# Minibinder side chains against a Paracoccaceae head-tail joining protein

The target was a head-tail joining protein from Paracoccaceae, or possibly one domain of it.

Target sequence: MSVFSAAMDVIFTNPAMAVEAVWTSADEAQSRPVRLIWKRPDEELSFGQAQIVAETAVADIRVLDLASPRQGDRLAIGALLYEVIGDPRRDREGLIWTMDLTPL

Starting binder: EDYAAELAFILRIFDRFDSLASASRRVAFYRNLRDGYRDYYDENPEVMREEAARDFFEALIREAERRLERARRERRRAR

Predicted complex (target, then binder):
């Protein structure tokens, strides 16, 4: 593992920011665990009362961990299920996918 | 050889997180980040024999510590 890759791994394994999710391709042909940085409005989740966080979210996933995410893919984060809306975007260096998520 | 571009890339990730996250989230993030970088540094002495790699991780640790202390001050001020 390169020195840079190791430094990035420390970020993506940081439990204060990164979470475990299950990615599933839109055609359901592939599914696997990924770690992602989950960017949500504010830290409070409500449960129970049917009205869960219904807002869009943003996820960052390393290109090395997921080579070709596409619109329509799904991410399961705990009990929450999201769909990728629009085309995932890469940073200028091509190292991190950023994608917009809508609750399913 | 050095890791200046790699460090700059990582610092941009930190800066974006700082602009979006509360002081409390930043305290948790940078504490864990500092500890994770320290663990890697201590557990991989063979890697750290290379001066560039050592300098890179030492810079990351220092930066995480600086941002941790800033976030702690901000959290204290927020009442």
């Amino acid at each position: 593992m390169s020195v840079f890759s190791a430094a990035m791994d420390v970020i993506f394994t940081n439990p204060a920011m990164a979470v475990e999710a299950v990615w599933t391709s839109a055609d359901e042909a592939q599914s696997r665990p990924v770690r992602l940085i989950w960017k949500r409005p504010d830290e409070e989740l409500s449960f129970g009362q049917a009205q869960i966080v219904a807002e869009t979210a943003v996820a960052d996933i390393r290109v090395l961990d997921l080579a070709s995410p596409r619109q329509g893919d799904r991410l399961a984060i705990g009990a929450l299920l999201y769909e990728v809306i629009g085309d995932p975007r890469r940073d200028r260096e091509g190292l991190i996918w950023t994608m917009d998520l809508t609750p399913l | 050889e050095d890791y200046a571009a790699e460090l700059a890339f990582i610092l941009r990730i930190f800066d974006r997180f700082d602009s979006l996250a509360s002081a409390s989230r930043r305290v948790a993030f940078y504490r864990n980040l500092r500890d994770g970088y320290r663990d890697y540094y201590d557990e991989n002495p063979e890697v750290m024999r290379e001066e560039a790699a050592r300098d890179f991780f030492e810079a990351l640790i220092r930066e995480a510590e600086r941002r941790l202390e800033r976030a702690r001050r901000e959290r204290r001020r927020a009442r």

All structures here were computed, and every effect on binding was estimated from those models rather than measured.

## Helix 1 and the target's N-terminal helix

The first candidate made the swap F9A in binder helix 1, where the phenylalanine had packed against target F4, M8, D91, E93, L95 and I96. The calculation disfavored it, so the starting design remained the baseline. Alanine reached only F4 and E93, probably because a methyl group could not span the space between the target's helix and its loop around E93.

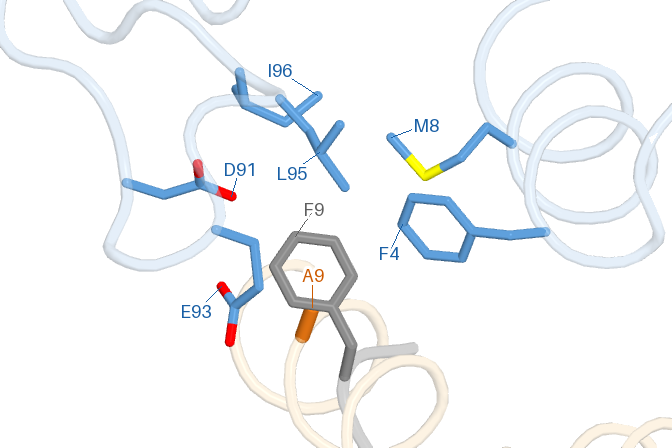
F9A beside target F4, M8, D91, E93, L95 and I96, with the old side chain gray, the new one orange and target residues blue, as in all the close-ups. Each close-up shows one of several predicted models, with close polar atoms joined by dashes; some don't hold up in repeat predictions, and the text doesn't count them.

Next came R25H with F56S. Binder R25 had only grazed target A16, while F56, in helix 4, lay against target V3, F4 and A7. The pair was predicted to diminish binding and was dropped. Neither new residue kept a steady contact. Replacing a ring on a nonpolar surface with a small polar group seemed the likelier cause, though the swaps were not separated.

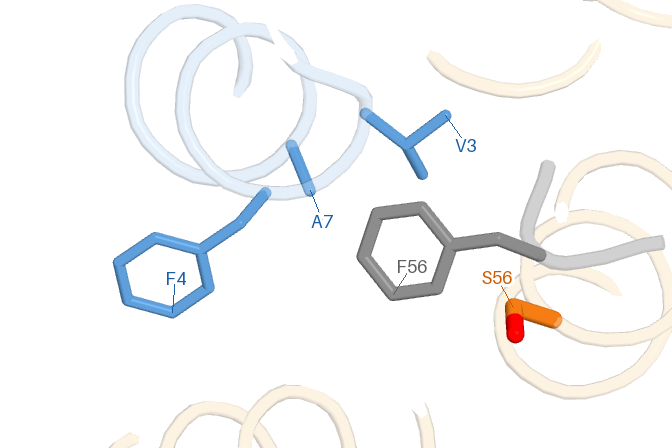
F56S with target V3, F4 and A7.

F9H and R12L changed the ring that reached from target F4 to I96 and the arginine that formed a salt bridge with target E93. By the model, this candidate was less likely to bind. Histidine touched only F4, and leucine had no stable partner. A smaller, more polar ring may have suited the site poorly, and the lost charge pair could have added to the cost.

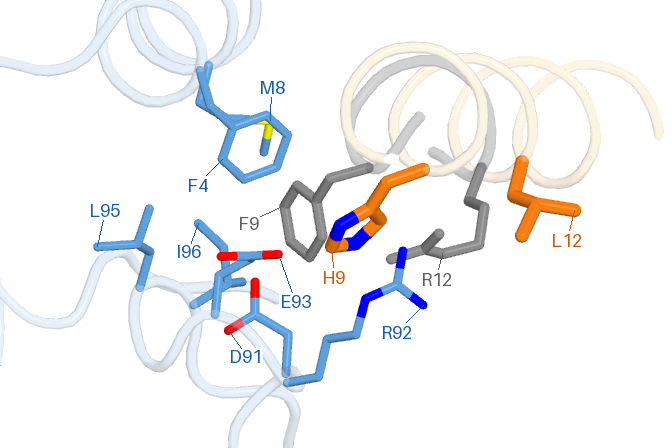
F9H and R12L near target F4, M8, D91, R92, E93, L95 and I96.

The following candidate combined E6P, F14L and F57W. The old residues had rested on target F4, on I11, and on V3 and A7, respectively. Predicted binding was about unchanged, and the baseline stayed. Proline still met F4, leucine lost I11, and tryptophan added A6 to the existing contacts. Either each swap mattered little, or gains and losses offset one another.

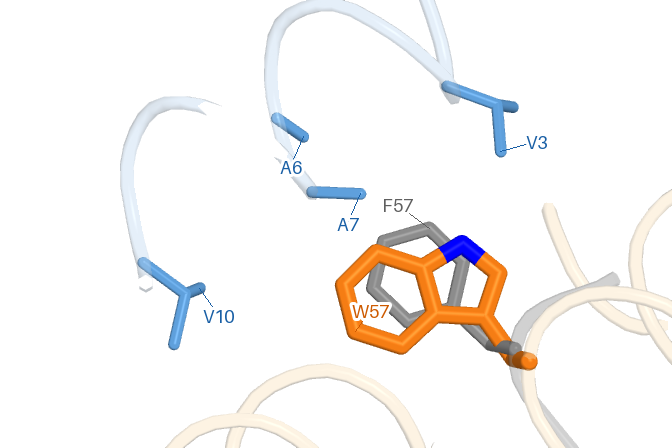
F57W against target V3, A6, A7 and V10.

F9Q and F56G replaced two rings that shared target F4, with F9 also reaching toward the E93 loop and F56 covering V3 and A7. The calculation strongly disfavored the combination. Glutamine retained only F4, and glycine made no steady contact. Much of the nonpolar cover on this end of the target helix was presumably gone, and glycine may also have loosened binder helix 4.

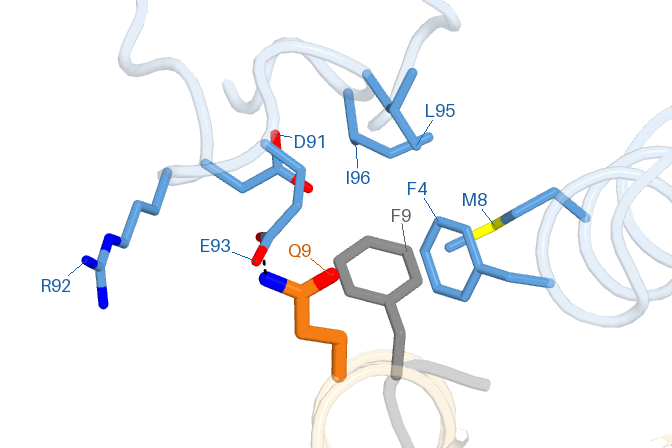
F9Q among target F4, M8, D91, R92, E93, L95 and I96.

F9Q was then paired with F57Y, changing the ring over target F4, M8 and the E93 loop along with the one over V3 and A7. This too was predicted to diminish binding. Glutamine hydrogen-bonded to target D91 but gave up the packing, while tyrosine kept its contacts and added hydrogen bonds to the backbone of V3 and A7. The new polar contacts apparently could not repay the loss of the ring at position 9.

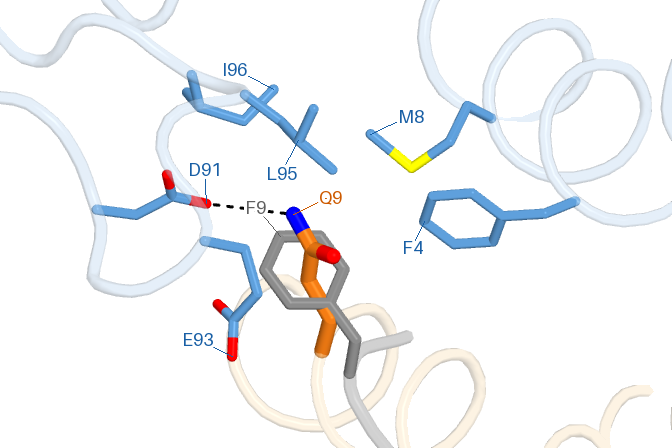
F9Q with target F4, M8, D91, E93, L95 and I96.

## Side chains around target V3 to I11

L33H and V47R came next. In binder helix 2, L33 had sat on target V10 and I11; in helix 3, V47 had just brushed V3. The model rated the candidate less likely to bind. Histidine held only I11, and binder Y37 lost its hydrogen bond to the target A7 backbone. Arginine did pack on V3 and bond to the backbone of target M1, but a polar ring on the V10 and I11 surface may have cost more.

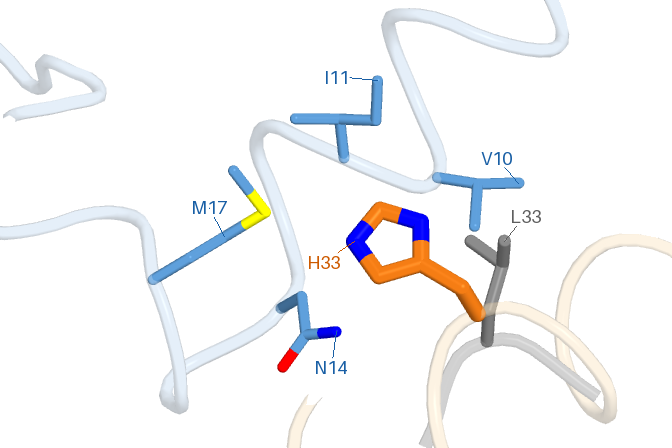
L33H near target V10, I11, N14 and M17.

F9M with R12V again altered the ring between target M8 and L95 and the salt bridge to E93. The calculation disfavored the pair, leaving the baseline as it was. Methionine touched only target F4 and D91, and valine made no lasting contact. A flexible nonpolar chain did not seem to reproduce the ring's fit, although the missing salt bridge clouded the comparison.

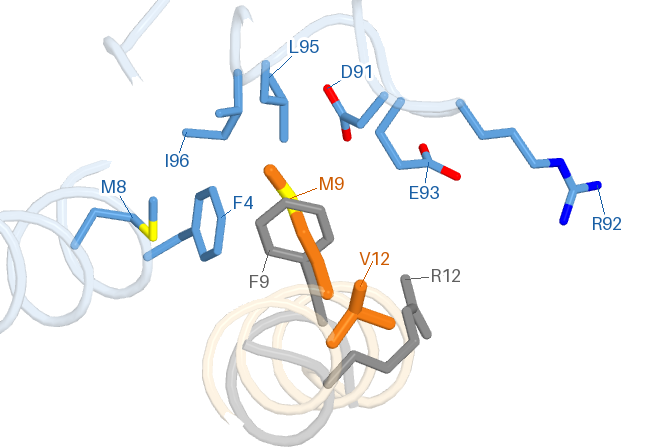
F9M and R12V beside target F4, M8, D91, R92, E93, L95 and I96.

The single swap I10L changed a residue that had packed on target F4, M8 and I11. The calculation was essentially indifferent, and isoleucine was kept. Leucine held F4 and M8 but lost I11, suggesting that the position tolerated a different shape of similar size and hydrophobicity.

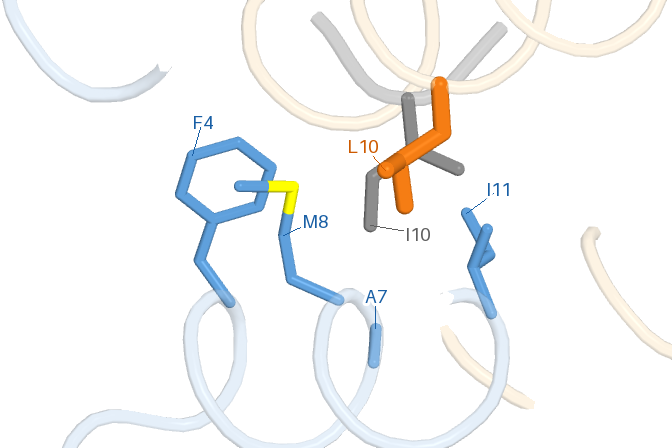
I10L with target F4, A7, M8 and I11.

L60R replaced a helix 4 leucine that had only skimmed target A7. It was predicted to diminish binding and was not kept. Arginine found no steady partner, and binder L33 and A53 lost contact with target V10 and V3, respectively. Position 60's own contacts explained little; the leucine may have supported the packing of the binder's helices.

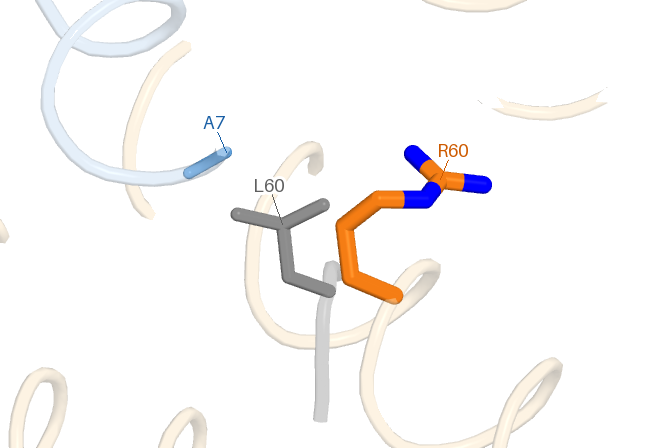
L60R near target A7.

## The target's strands and the helix 4 contact

L20Y, at the end of binder helix 1, changed a leucine with no steady target contact. The calculation favored this candidate, which became the baseline. Tyrosine packed on target K39 and R40, and binder I13 picked up M17. The ring probably extended the interface by lying against the long aliphatic stems of those basic side chains.

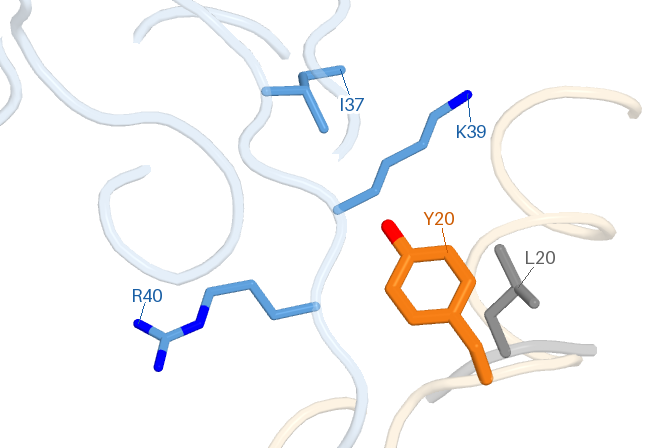
L20Y beside target I37, K39 and R40.

On that background came E6P and F57Y, at residues that had touched target F4 and target V3 and A7, respectively. Together they were predicted to boost binding, and both were carried forward. Proline stayed on F4, while tyrosine again added backbone hydrogen bonds to V3 and A7 without giving up its packing. That dual role offered a plausible reason, though this candidate alone could not divide the credit. The earlier setback with F57Y now looked more attributable to F9Q.

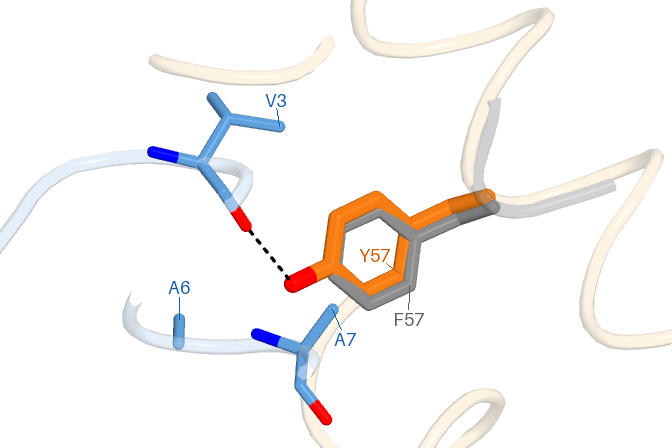
F57Y against target V3, A6 and A7.

The next candidate carried R12M, N32F and Y57N. Binder R12 had paired with target E93, N32 had hydrogen-bonded to N14, and Y57 had both packed on and bonded to V3 and A7. The result was less likely to bind, by the model, and was set aside. Methionine and asparagine made no stable contacts, while phenylalanine packed on target V10 and N14 without the hydrogen bond. Any of these losses could have contributed.

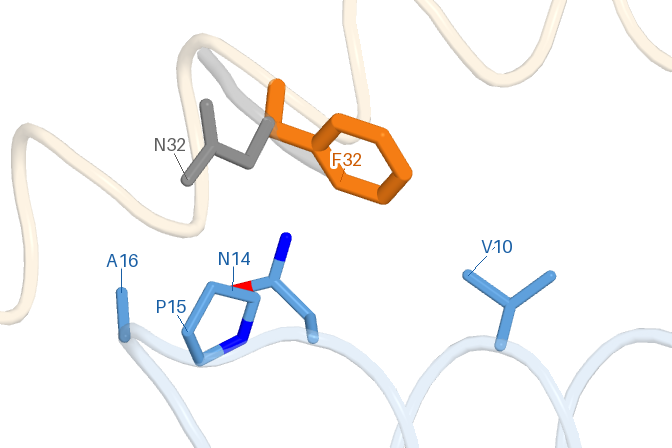
N32F near target V10, N14, P15 and A16.

I13F, F17L and E43R were tried together. Binder I13 had touched target M8, I11 and M17, F17 had touched M17, and E43 had no steady partner. The calculation favored the set, making it the new baseline. F13 kept M8 and I11 and traded M17 for target F12 and D60. L17 added I37, and binder Y20 gained M17, I37 and W38, while R43 stayed out of contact. Moving the bulk from position 17 to 13 may have seated helix 1 better against the strands, but no swap was tested alone.

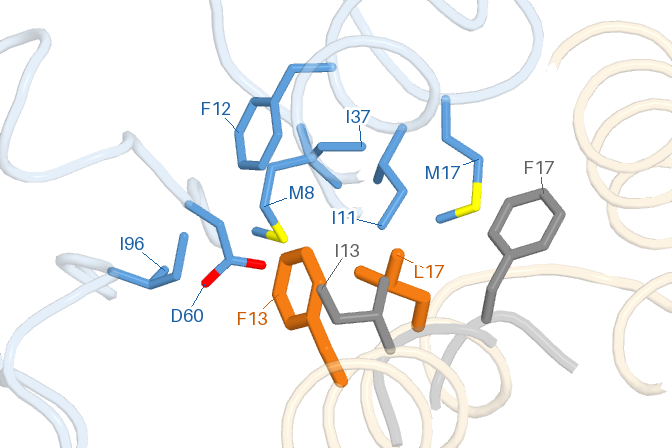
I13F and F17L among target M8, I11, F12, M17, I37, D60 and I96.

## Contacts along target F4 to I11

I10L was repeated on this baseline, where isoleucine touched target F4 and M8. Predicted binding hardly moved, so isoleucine stayed. Leucine kept only F4, and binder F13 exchanged target M8 for I96. Neighboring side chains seemed able to absorb the difference in shape.

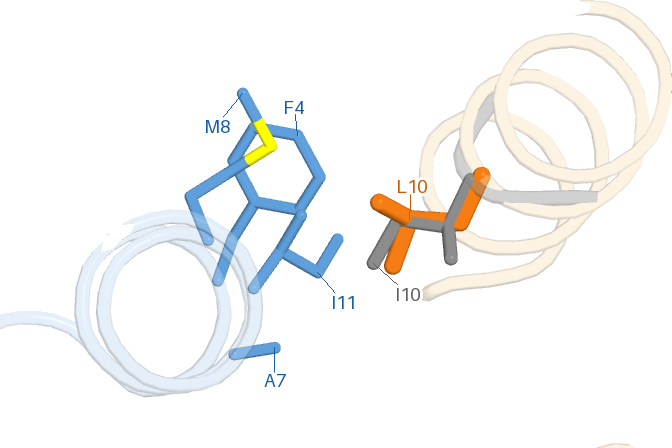
I10L beside target F4, A7, M8 and I11.

Another candidate joined A28L, Y37L and A78Q. Binder A28 had grazed target A16, Y37 had packed on A7 and V10 and bonded to the A7 backbone, and A78 had no steady contact. The model found it about as likely to bind as the baseline, which was retained. L37 preserved the packing without the hydrogen bond, while L28 and Q78 only brushed the target. That bond appeared dispensable here, although new contacts from binder R25 to target A16 and E43 may have compensated.

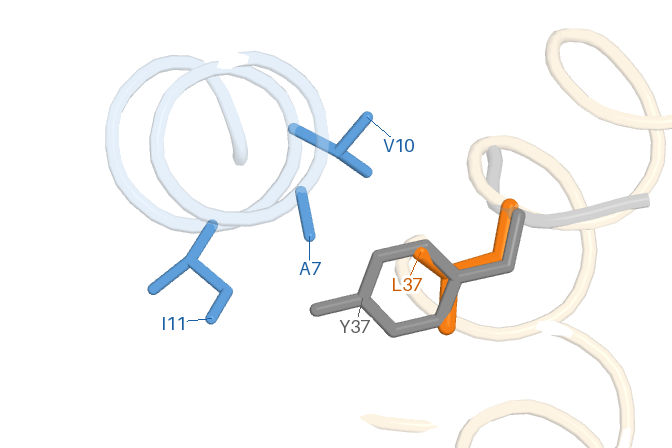
Y37L with target A7, V10 and I11.

P6E with I10L restored the original glutamate in place of a proline on target F4 and changed the isoleucine on F4 and M8. The calculation had no real preference, and neither swap was adopted. Both new residues touched only F4. Since I10L alone had been neutral, position 6 probably mattered little, pointing to F57Y as the source of the earlier gain with E6P.

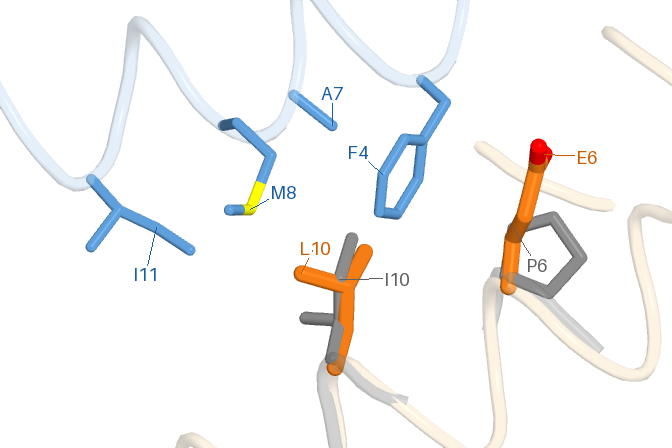
I10L and P6E near target F4, A7, M8 and I11.

## The whole interface

The best design carried E6P, I13F, F17L, L20Y, E43R and F57Y. The calculation strongly favored it over the start and modelled its interface with confidence.

Final binder: EDYAAPLAFILRFFDRLDSYASASRRVAFYRNLRDGYRDYYDRNPEVMREEAARDFYEALIREAERRLERARRERRRAR

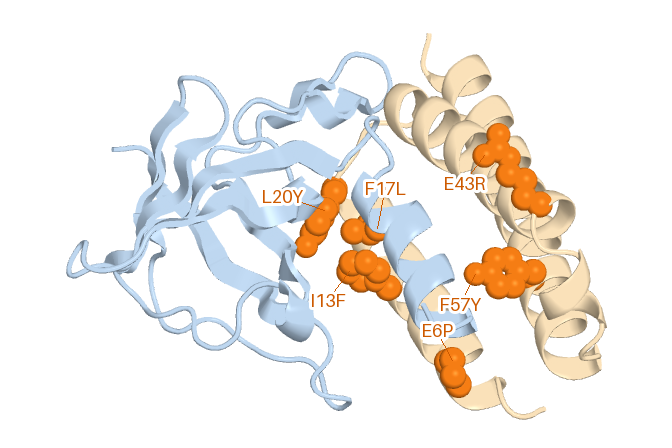
The final complex, with the target pale blue, the binder pale orange and side chains that differ from the start shown as orange spheres.

The predictions favored broad nonpolar coverage of the target helix from V3 to F12. Binder F9 had the clearest support: it linked that helix to target L95 and I96, and every candidate replacing it fared worse, including F9A alone. Binder F56 on target V3, F4 and A7, and L33 on V10 and I11, also seemed to need hydrophobic side chains, though they were only changed alongside other residues.

Toward the target's strands, the models favored tyrosine at binder position 20, which ended up on target M17, I37 to K39 and V58, with a hydrogen bond to D60. Binder F13 and L17 were favored as part of a set. Polar contacts looked most useful when they accompanied packing, as with binder Y57 on the target backbone. The salt bridge from binder R12 to target E93 and the bond from N32 to target N14 seemed worth keeping, although neither was tested in isolation.

Binder positions 6 and 10 tolerated the alternatives tried, and position 37 accepted leucine in combination. The predictions argued against shrinking the rings at 9, 56 or 57, exchanging nonpolar packing for a polar contact, or putting arginine at 60, even though that position lay almost clear of the target.